Researcher: The target is bacteriohemerythrin, with this sequence: MLKHNLYIIWKSDNELGIPVVDEQHRAIISVINTLHYFTIHNMGKEVLESILITLKEYTKYHFMLEENVMEMEGYPDFDHHQKLHNQLAIKMKQISSKIKIEHDPGELLKFLRDWWLNHICVEDRKYAEFINNKTGGV

The starting nanobody, numbered sequentially along its chain, is: QVQLQESGGGLVQPGGSLRLSCAASGSTISGNTMGWYRQAPGKQREPVAISLLPGFPIYAEPVKGRFTISRDNAQNKVYLQMNSLKPEDTAVYYCWLLVLGGPPLSWGQGTQVTVSS

Structure prediction before any mutation:
């Protein structure tokens, strides 16, 4: 059964302070919320598939940017963070293979919501704080 | 308070063109997802075009190649250029804007498009 409150409420304290990363995070959240809206209103199955494909491709682009930032700044836990990115990429590929959004689109939306909120607010925060501590040490 | 106002509808002959406009106030459209949906008499609402990300428009199959969604960030407007119009495009057209933290917003009565000989 689909829950009412699967929309992601984005707040300013979710931002990491890295402008290009923050912009891409807002874009990803907007795409997930759009997917939710179209799913709960049963609006166009072919449009839902296009939204999911766009999310998958933008995610790859975004992870490439983040990993470049982490490598350039020498983030010590880069290998662990990249493993998290690879795990989502595998999950998104599995979802793409199973996409016929069928009897339970709510589980997909909950997965995307929970994964992205945790990743941004916890895992991405770690490298952002590392970068801020380096610049604050000057 | 975010508000949306649709305009540009009207009566047009088959094969004609119209340009719909959606003016936003109370928030910038930059960085937000915007789109158009329509509802024909006796039919369910359907998506028409989505400006999901900059440079990533999505179109419903019946309108691909004929309709183009675009933005003017300086005027805070979204447009739907409708070419090669057909009688089956007759509907009320609504714009919508997704603000972060909530469901899409839509205001007003929409704008009527009638394609008739």
């Amino acid at each position: 059964m689909l829950k009412h409150n699967l929309y992601i409420i984005w707040k300013s304290d979710n931002e990491l302070g890295i402008p290009v990363v923050d912009e891409q995070h807002r874009a990803i959240i907007s795409v997930i919320n759009t997917l939710h809206y179209f799913t709960i209103h049963n609006m166009g199955k072919e449009v839902l598939e296009s939204i999911l494909i766009t999310l998958k491709e933008y995610t790859k682009y975004h992870f490439m940017l983040e990993e470049n930032v982490m490598e350039m700044e020498g983030y010590p836990d880069f290998d662990h963070h990249q493993k998290l990115h690879n795990q989502l990429a595998i999950k998104m590929k599995q979802i793409s293979s199973k996409i016929k959004i069928e009897h339970d689109p709510g589980e997909l939306l909950k997965f995307l919501r929970d994964w992205w909120l945790n990743h941004i607010c916890v895992e991405d925060r770690k490298y952002a704080e590392f970068i801020n501590n380096k610049t604050g040490g000057v | 308070q975010v508000q949306l106002q649709e305009s540009g509808g009207g009566l047009v002959q088959p094969g004609g063109s119209l340009r719909l406009s959606c003016a936003a106030s109370g928030s910038t459209i930059s960085g937000n997802t915007m789109g158009w949906y329509r509802q024909a008499p006796g039919k369910q609402r359907e998506p028409v075009a989505i400006s999901l990300l900059p440079g990533f428009p999505i179109y419903a199959e019946p309108v691909k190649g004929r309709f183009t969604i675009s933005r003017d960030n300086a005027q805070n407007k979204v447009y739907l250029q409708m070419n090669s119009l057909k009688p089956e495009d007759t509907a009320v057209y609504y714009c919508w804007l997704l603000v972060l933290g909530g469901p899409p917003l839509s205001w007003g009565q929409g704008t009527q498009v009638t394609v008739s000989s």

Modeller: Every structure and effect described here comes from a prediction model, and real binding may differ.

Researcher: The first step is P57A, in the nanobody's CDR2. What happens?

Modeller: Predicted binding is unchanged. Neither proline nor alanine keeps a steady contact with the target here, and losing the rigid ring seems to cost little. The starting design remains our template, the best design so far, on which each mutation is made.

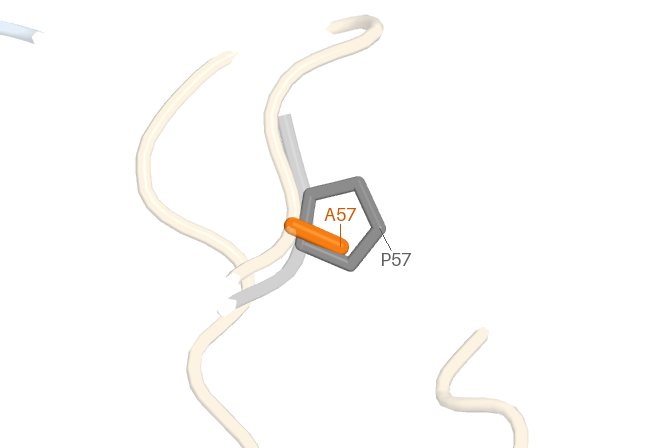
P57A, with no target residue near enough to draw; close-ups show the old side chain in gray, the new one in orange and target residues in blue. Each close-up shows one of several predicted models, with close polar atoms joined by dashes; only those that persist from model to model count as bonds in the text.

Researcher: What about G102W, in CDR3?

Modeller: The modelled interface improves. Glycine had no lasting contact, whereas tryptophan lies against H4 and I9 in the target's N-terminal loop region. Nearby, the binder's L98 gains packing on target Y7 and Y37, and the backbone of its V99 forms a hydrogen bond to target Y7, although binder P47 loses target M43. The broad ring probably covers surface that glycine left bare and helps settle CDR3 against the target. G102W joins the template.

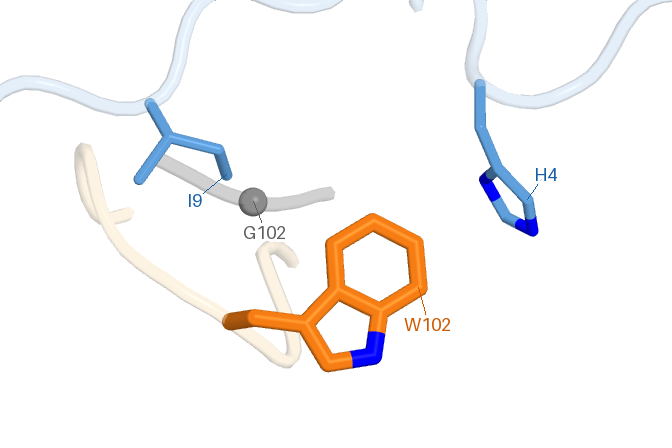
G102W with target residues H4 and I9.

Researcher: And L100K, in the same loop?

Modeller: It is predicted to diminish binding sharply. Leucine nestles among the target's W10, R26, I29 and S30, and its backbone hydrogen-bonds to the backbone of W10. Lysine only grazes target I8 and W10, and that bond is gone. Binder L98 also loses target Y37, binder I50 loses target V47, and binder E61 ends up near the like-charged target E46. A positive charge is probably unwelcome in a largely hydrophobic site bordered by arginine. The template keeps L100.

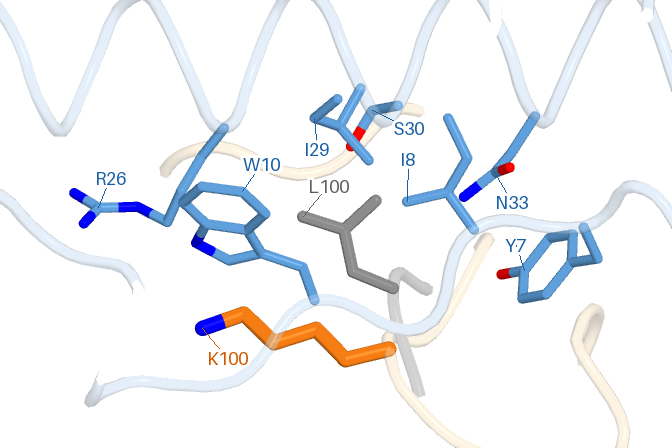
L100K with target residues including W10, R26, I29 and S30.

Researcher: What does P104W do, further along CDR3?

Modeller: The modelled interaction gets much weaker. Proline rests against the target's Y7 and Y37, while tryptophan contacts H4 instead, and the whole nanobody shifts. Binder P47 picks up target F38 and M43, but hydrogen bonds are lost from binder T33 to target S30 and T34, and from the binder's own Y37 to the backbone of target M43. The compact proline likely fits against the tyrosines and shapes the loop in a way tryptophan cannot. P104 stays.

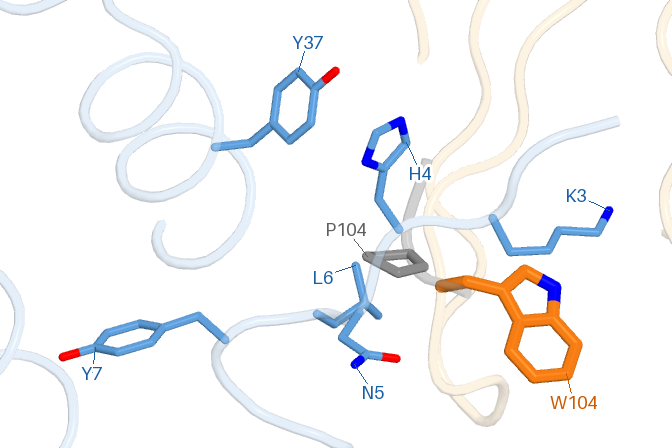
P104W with target residues including H4, Y7 and Y37.

Researcher: How does G101Y, also in CDR3, fare?

Modeller: Predicted binding stays about level. Glycine brushes the target's Y7 and I9, and tyrosine only brushes I9, while binder L98 and P104 lose their packing on target Y37. Unlike the tryptophan next door, this ring finds no surface to settle on, which may be why it adds nothing. It is not carried forward.

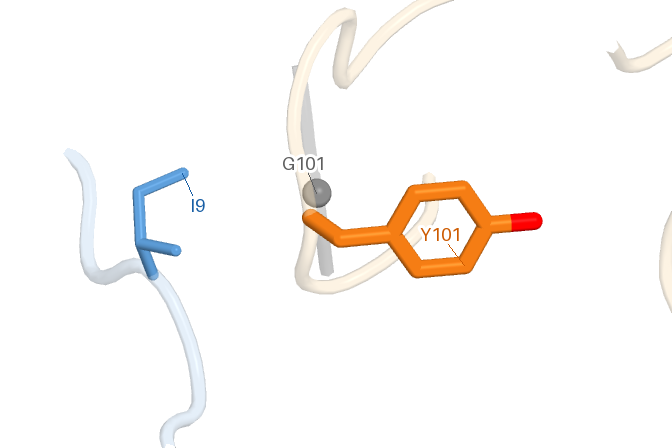
G101Y with target residue I9.

Researcher: Suppose position 100 gets an aromatic side chain, with L100W?

Modeller: That is predicted to impair binding, though less than lysine. Tryptophan still packs against the target's W10 and R26, but gives up I29, S30 and the backbone hydrogen bond to W10. Taken together, the two substitutions suggest that this site needs both hydrophobic character and a shape close to leucine's. The template is left as it is.

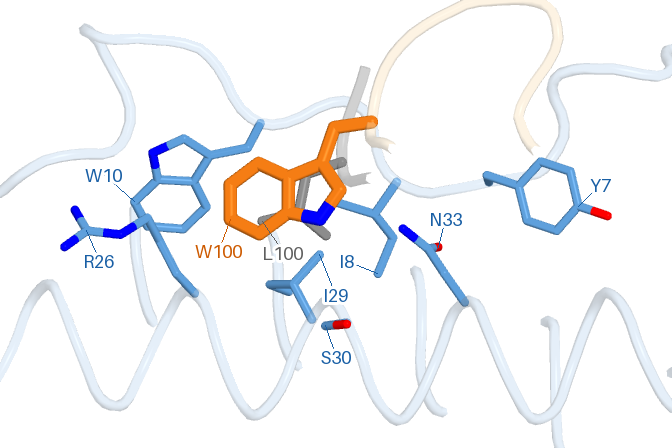
L100W with target residues including W10, R26, I29 and S30.

Researcher: What comes of T33N, in CDR1?

Modeller: The modelled interface deteriorates. Threonine hydrogen-bonds to S30 and T34 on a target helix, packs against T34, and also bonds to S30 through its own backbone. Asparagine still hydrogen-bonds to T34 and reaches the backbone of S30, but its packing moves from T34 to S30 and the bond from the binder's backbone disappears. The shorter, branched threonine seems to match this spot more closely, so it is retained.

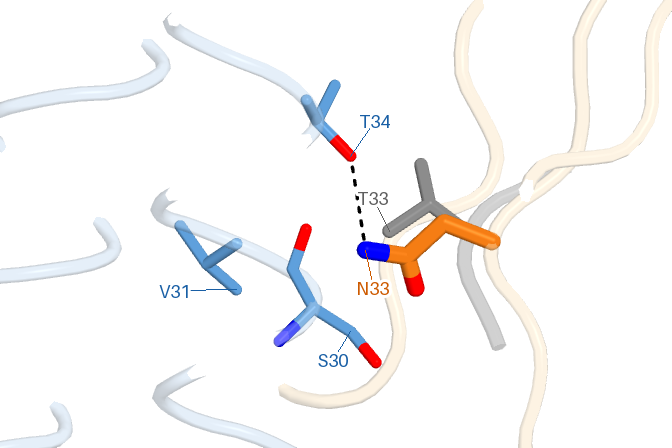
T33N with target residues S30, V31 and T34.

Researcher: And L52F, in CDR2?

Modeller: This one is predicted to boost binding. Phenylalanine packs against the same helical residues of the target as leucine did: V31, T34, I51 and T54. Binder I50 loses target V47 and binder L53 loses target V31, so the list of contacts does not explain the gain. The larger, flat ring may simply fill this mostly nonpolar patch more fully. The template now carries G102W+L52F.

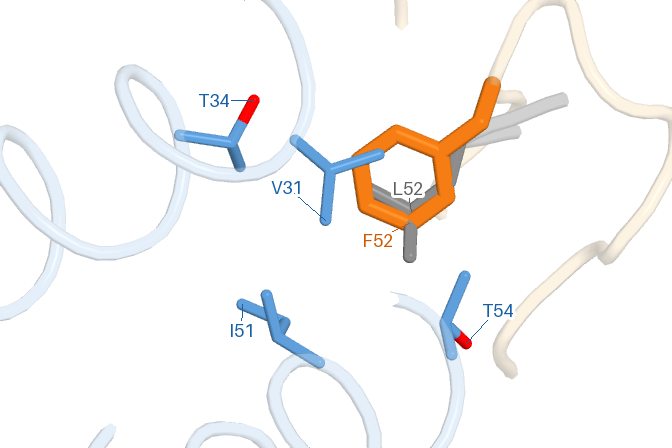
L52F with target residues V31, T34, I51 and T54.

Researcher: What is the effect of I58V, at the end of CDR2?

Modeller: There is no appreciable change in predicted binding. Isoleucine lies on the target's V47, S50 and I51. Valine, a carbon shorter, keeps V47 and S50 but no longer reaches I51. That contact appears dispensable, perhaps because binder F52 also covers I51. With nothing gained, the template keeps isoleucine.

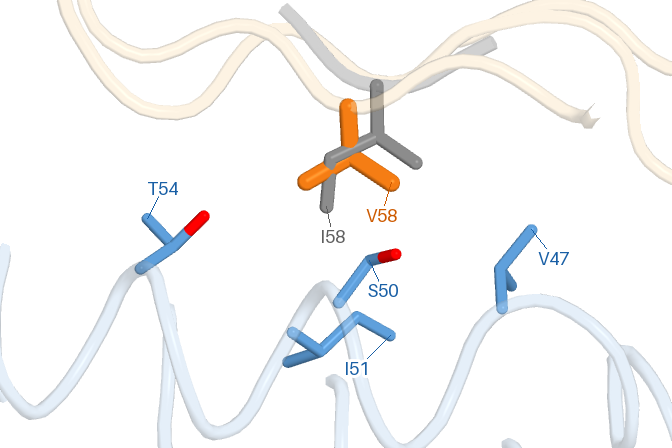
I58V with target residues V47, S50, I51 and T54.

Researcher: Back in CDR3, what about W102E?

Modeller: Predicted binding is reduced. Glutamate still packs against target I9 but loses H4. As with the original glycine, there is no broad ring to spread over both, which supports the idea that tryptophan contributes by covering this surface. A charge beside isoleucine may add a further cost. W102 remains.

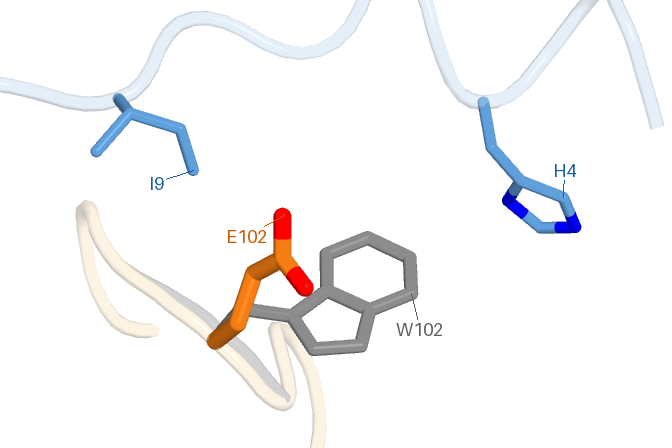
W102E with target residues H4 and I9.

Researcher: How does the design respond to M34V, in CDR1?

Modeller: The modelled interaction is about as strong as before. Neither side chain has a steady contact with the target, and this position usually points into a nanobody's core. Binder W102 does lose its packing on target H4 without an evident penalty, a caution against crediting that contact alone for tryptophan's benefit. The mutation is not adopted.

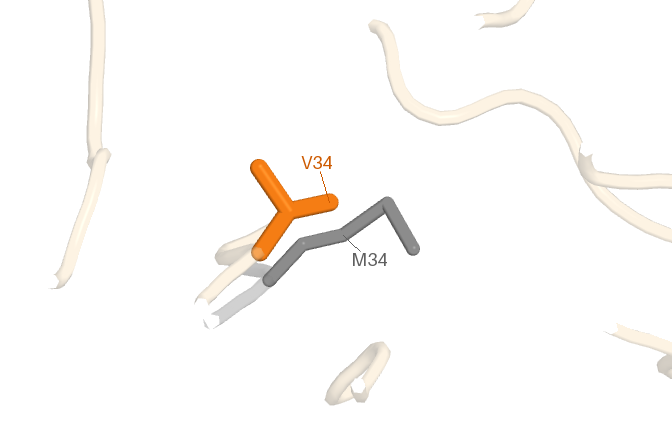
M34V, with no target residue near enough to draw.

Researcher: What happens with L105D, near the end of CDR3?

Modeller: The modelled interaction gets weaker. Leucine packs against the target's Y37 and M43. Aspartate keeps target Y37 and adds a hydrogen bond to it, and binder W107 also gains packing and a hydrogen bond there. But position 105 lets go of M43, the binder's Y37 loses its bond to the M43 backbone, and binder F52 and F56 come off target T54. The new bonds apparently do not repay those losses, so L105 stays.

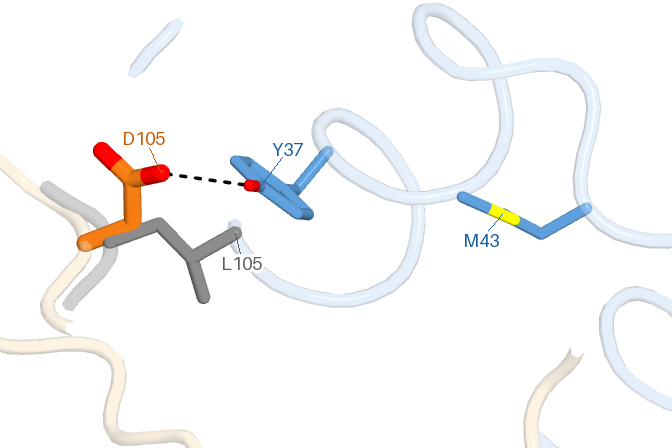
L105D with target residues Y37 and M43.

Researcher: And S30R, in the nanobody's CDR1?

Modeller: Predicted binding is essentially the same. Serine has no stable contact, and arginine makes only glancing contact with the target's E23. Opposite charges can attract, but a flexible pair at the edge of an interface, exposed to water, often contributes little. The template keeps serine.

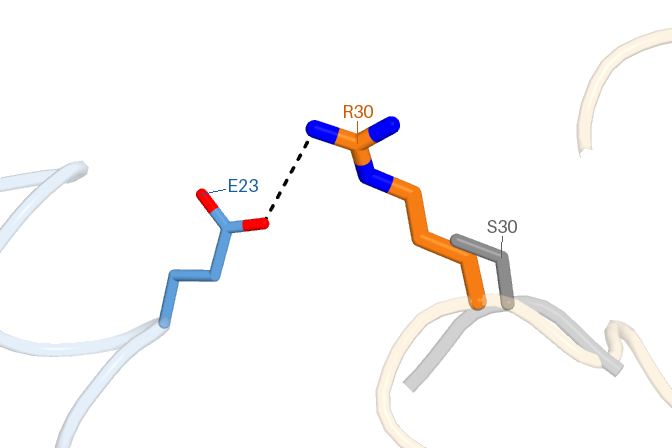
Binder mutation S30R with target residue E23.

Researcher: What does arginine do in CDR2, with L53R?

Modeller: The modelled interface deteriorates severely. Leucine packs on the target's A27, whereas arginine loses that contact and brings its positive charge close to target R26. Further away, binder F56 loses target T54, binder L105 loses target M43, and binder Y37 no longer bonds to the M43 backbone. Repulsion combined with lost packing plausibly unsettles the wider interface. L53 is kept.

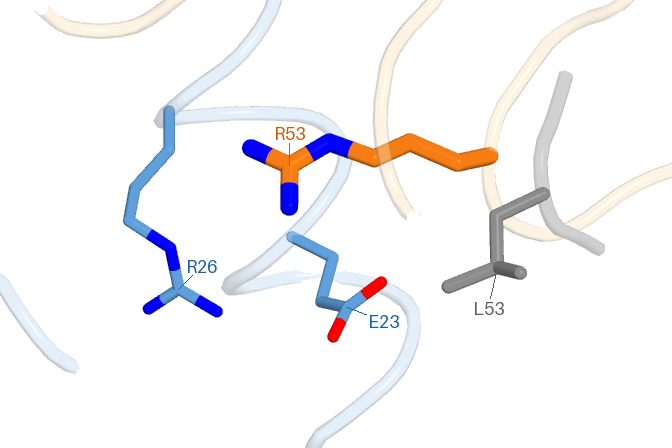
L53R with target residues E23 and R26, with the old binder laid onto the new pose.

Researcher: How about L105E, which puts a longer acidic side chain in that CDR3 position?

Modeller: It is predicted to impair binding. Like aspartate, glutamate packs on target Y37 and hydrogen-bonds to it but loses M43, and the bond from binder Y37 to the M43 backbone again disappears. Elsewhere, the backbone of binder G31 gains a bond to target S30, binder P47 trades target G44 for M43, and binder E61 replaces binder E46 as the like charge near target E46. Both acids point to the value of a nonpolar side chain against M43. The template holds on to leucine.

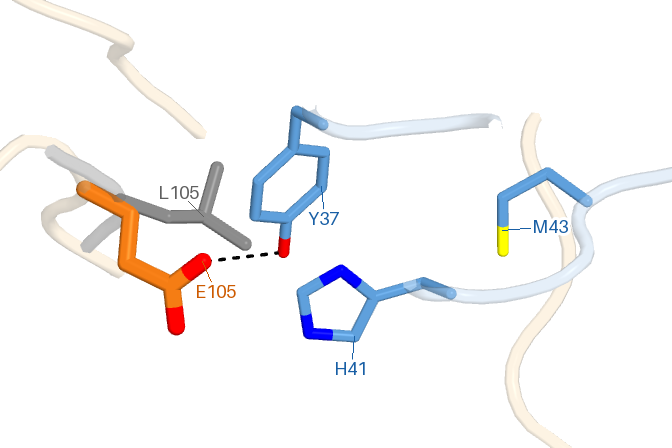
L105E with target residues Y37, H41 and M43.

Researcher: And P104D, one position earlier?

Modeller: Predicted binding is reduced, though less than with tryptophan here. Aspartate hydrogen-bonds to target Y37 but gives up proline's packing on both Y7 and Y37. The backbone bond to target Y7 passes from binder V99 to W102, while binder L98 loses target Y37 and binder F56 loses target T54. Both replacements remove the ring's contact with the tyrosines and its restraint on the loop, and either could matter. The mutation is not kept.

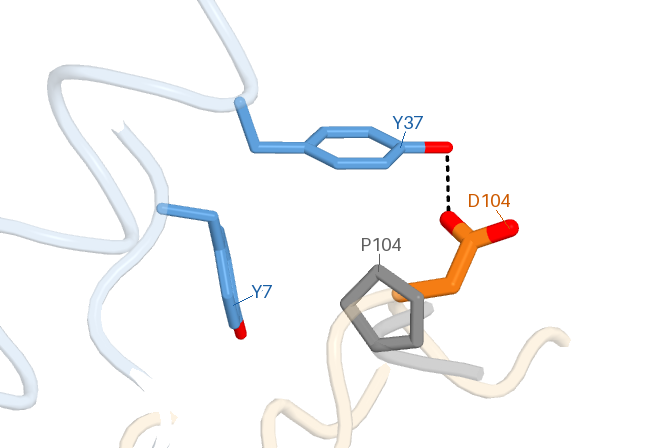
P104D with target residues Y7 and Y37.

Researcher: Which design comes out best overall?

Modeller: The one carrying L52F+G102W. Its predicted binding is greatly improved over the start, and its interface is modelled with confidence. Its sequence is: QVQLQESGGGLVQPGGSLRLSCAASGSTISGNTMGWYRQAPGKQREPVAISFLPGFPIYAEPVKGRFTISRDNAQNKVYLQMNSLKPEDTAVYYCWLLVLGWPPLSWGQGTQVTVSS

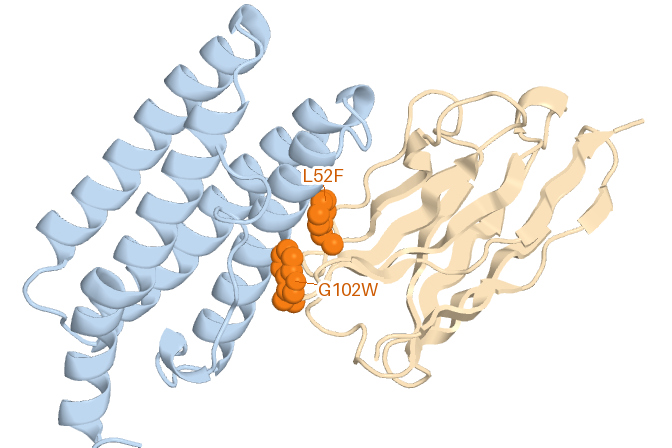
The final complex, with the target in pale blue, the binder in pale orange and the side chains changed from the start as orange spheres.

Researcher: So what does this target want from a binder?

Modeller: The predictions favor close, mostly nonpolar packing, with aromatic rings where there is surface to receive them: binder F52 on the target's V31, T34, I51 and T54, and binder W102 on its H4 and I9. Other positions favor what they started with. Binder L100 fits beside target W10 and I29 with a backbone bond to W10, P104 rests on target Y7 and Y37, L105 covers target Y37 and M43, and L53 sits on target A27. A small polar threonine at binder position 33 suits target S30 and T34. Binder L98, W96, I50 and Y37 also contribute contacts, though their preferences are untested.

The predictions disfavor positive charges near target R26, acids at binder positions 102, 104 and 105, even when they add a hydrogen bond, and tryptophan at 100 or 104. The substitutions at binder positions 30, 34, 57 and 101, which have little or no target contact, make little difference, as does trimming I58 to valine.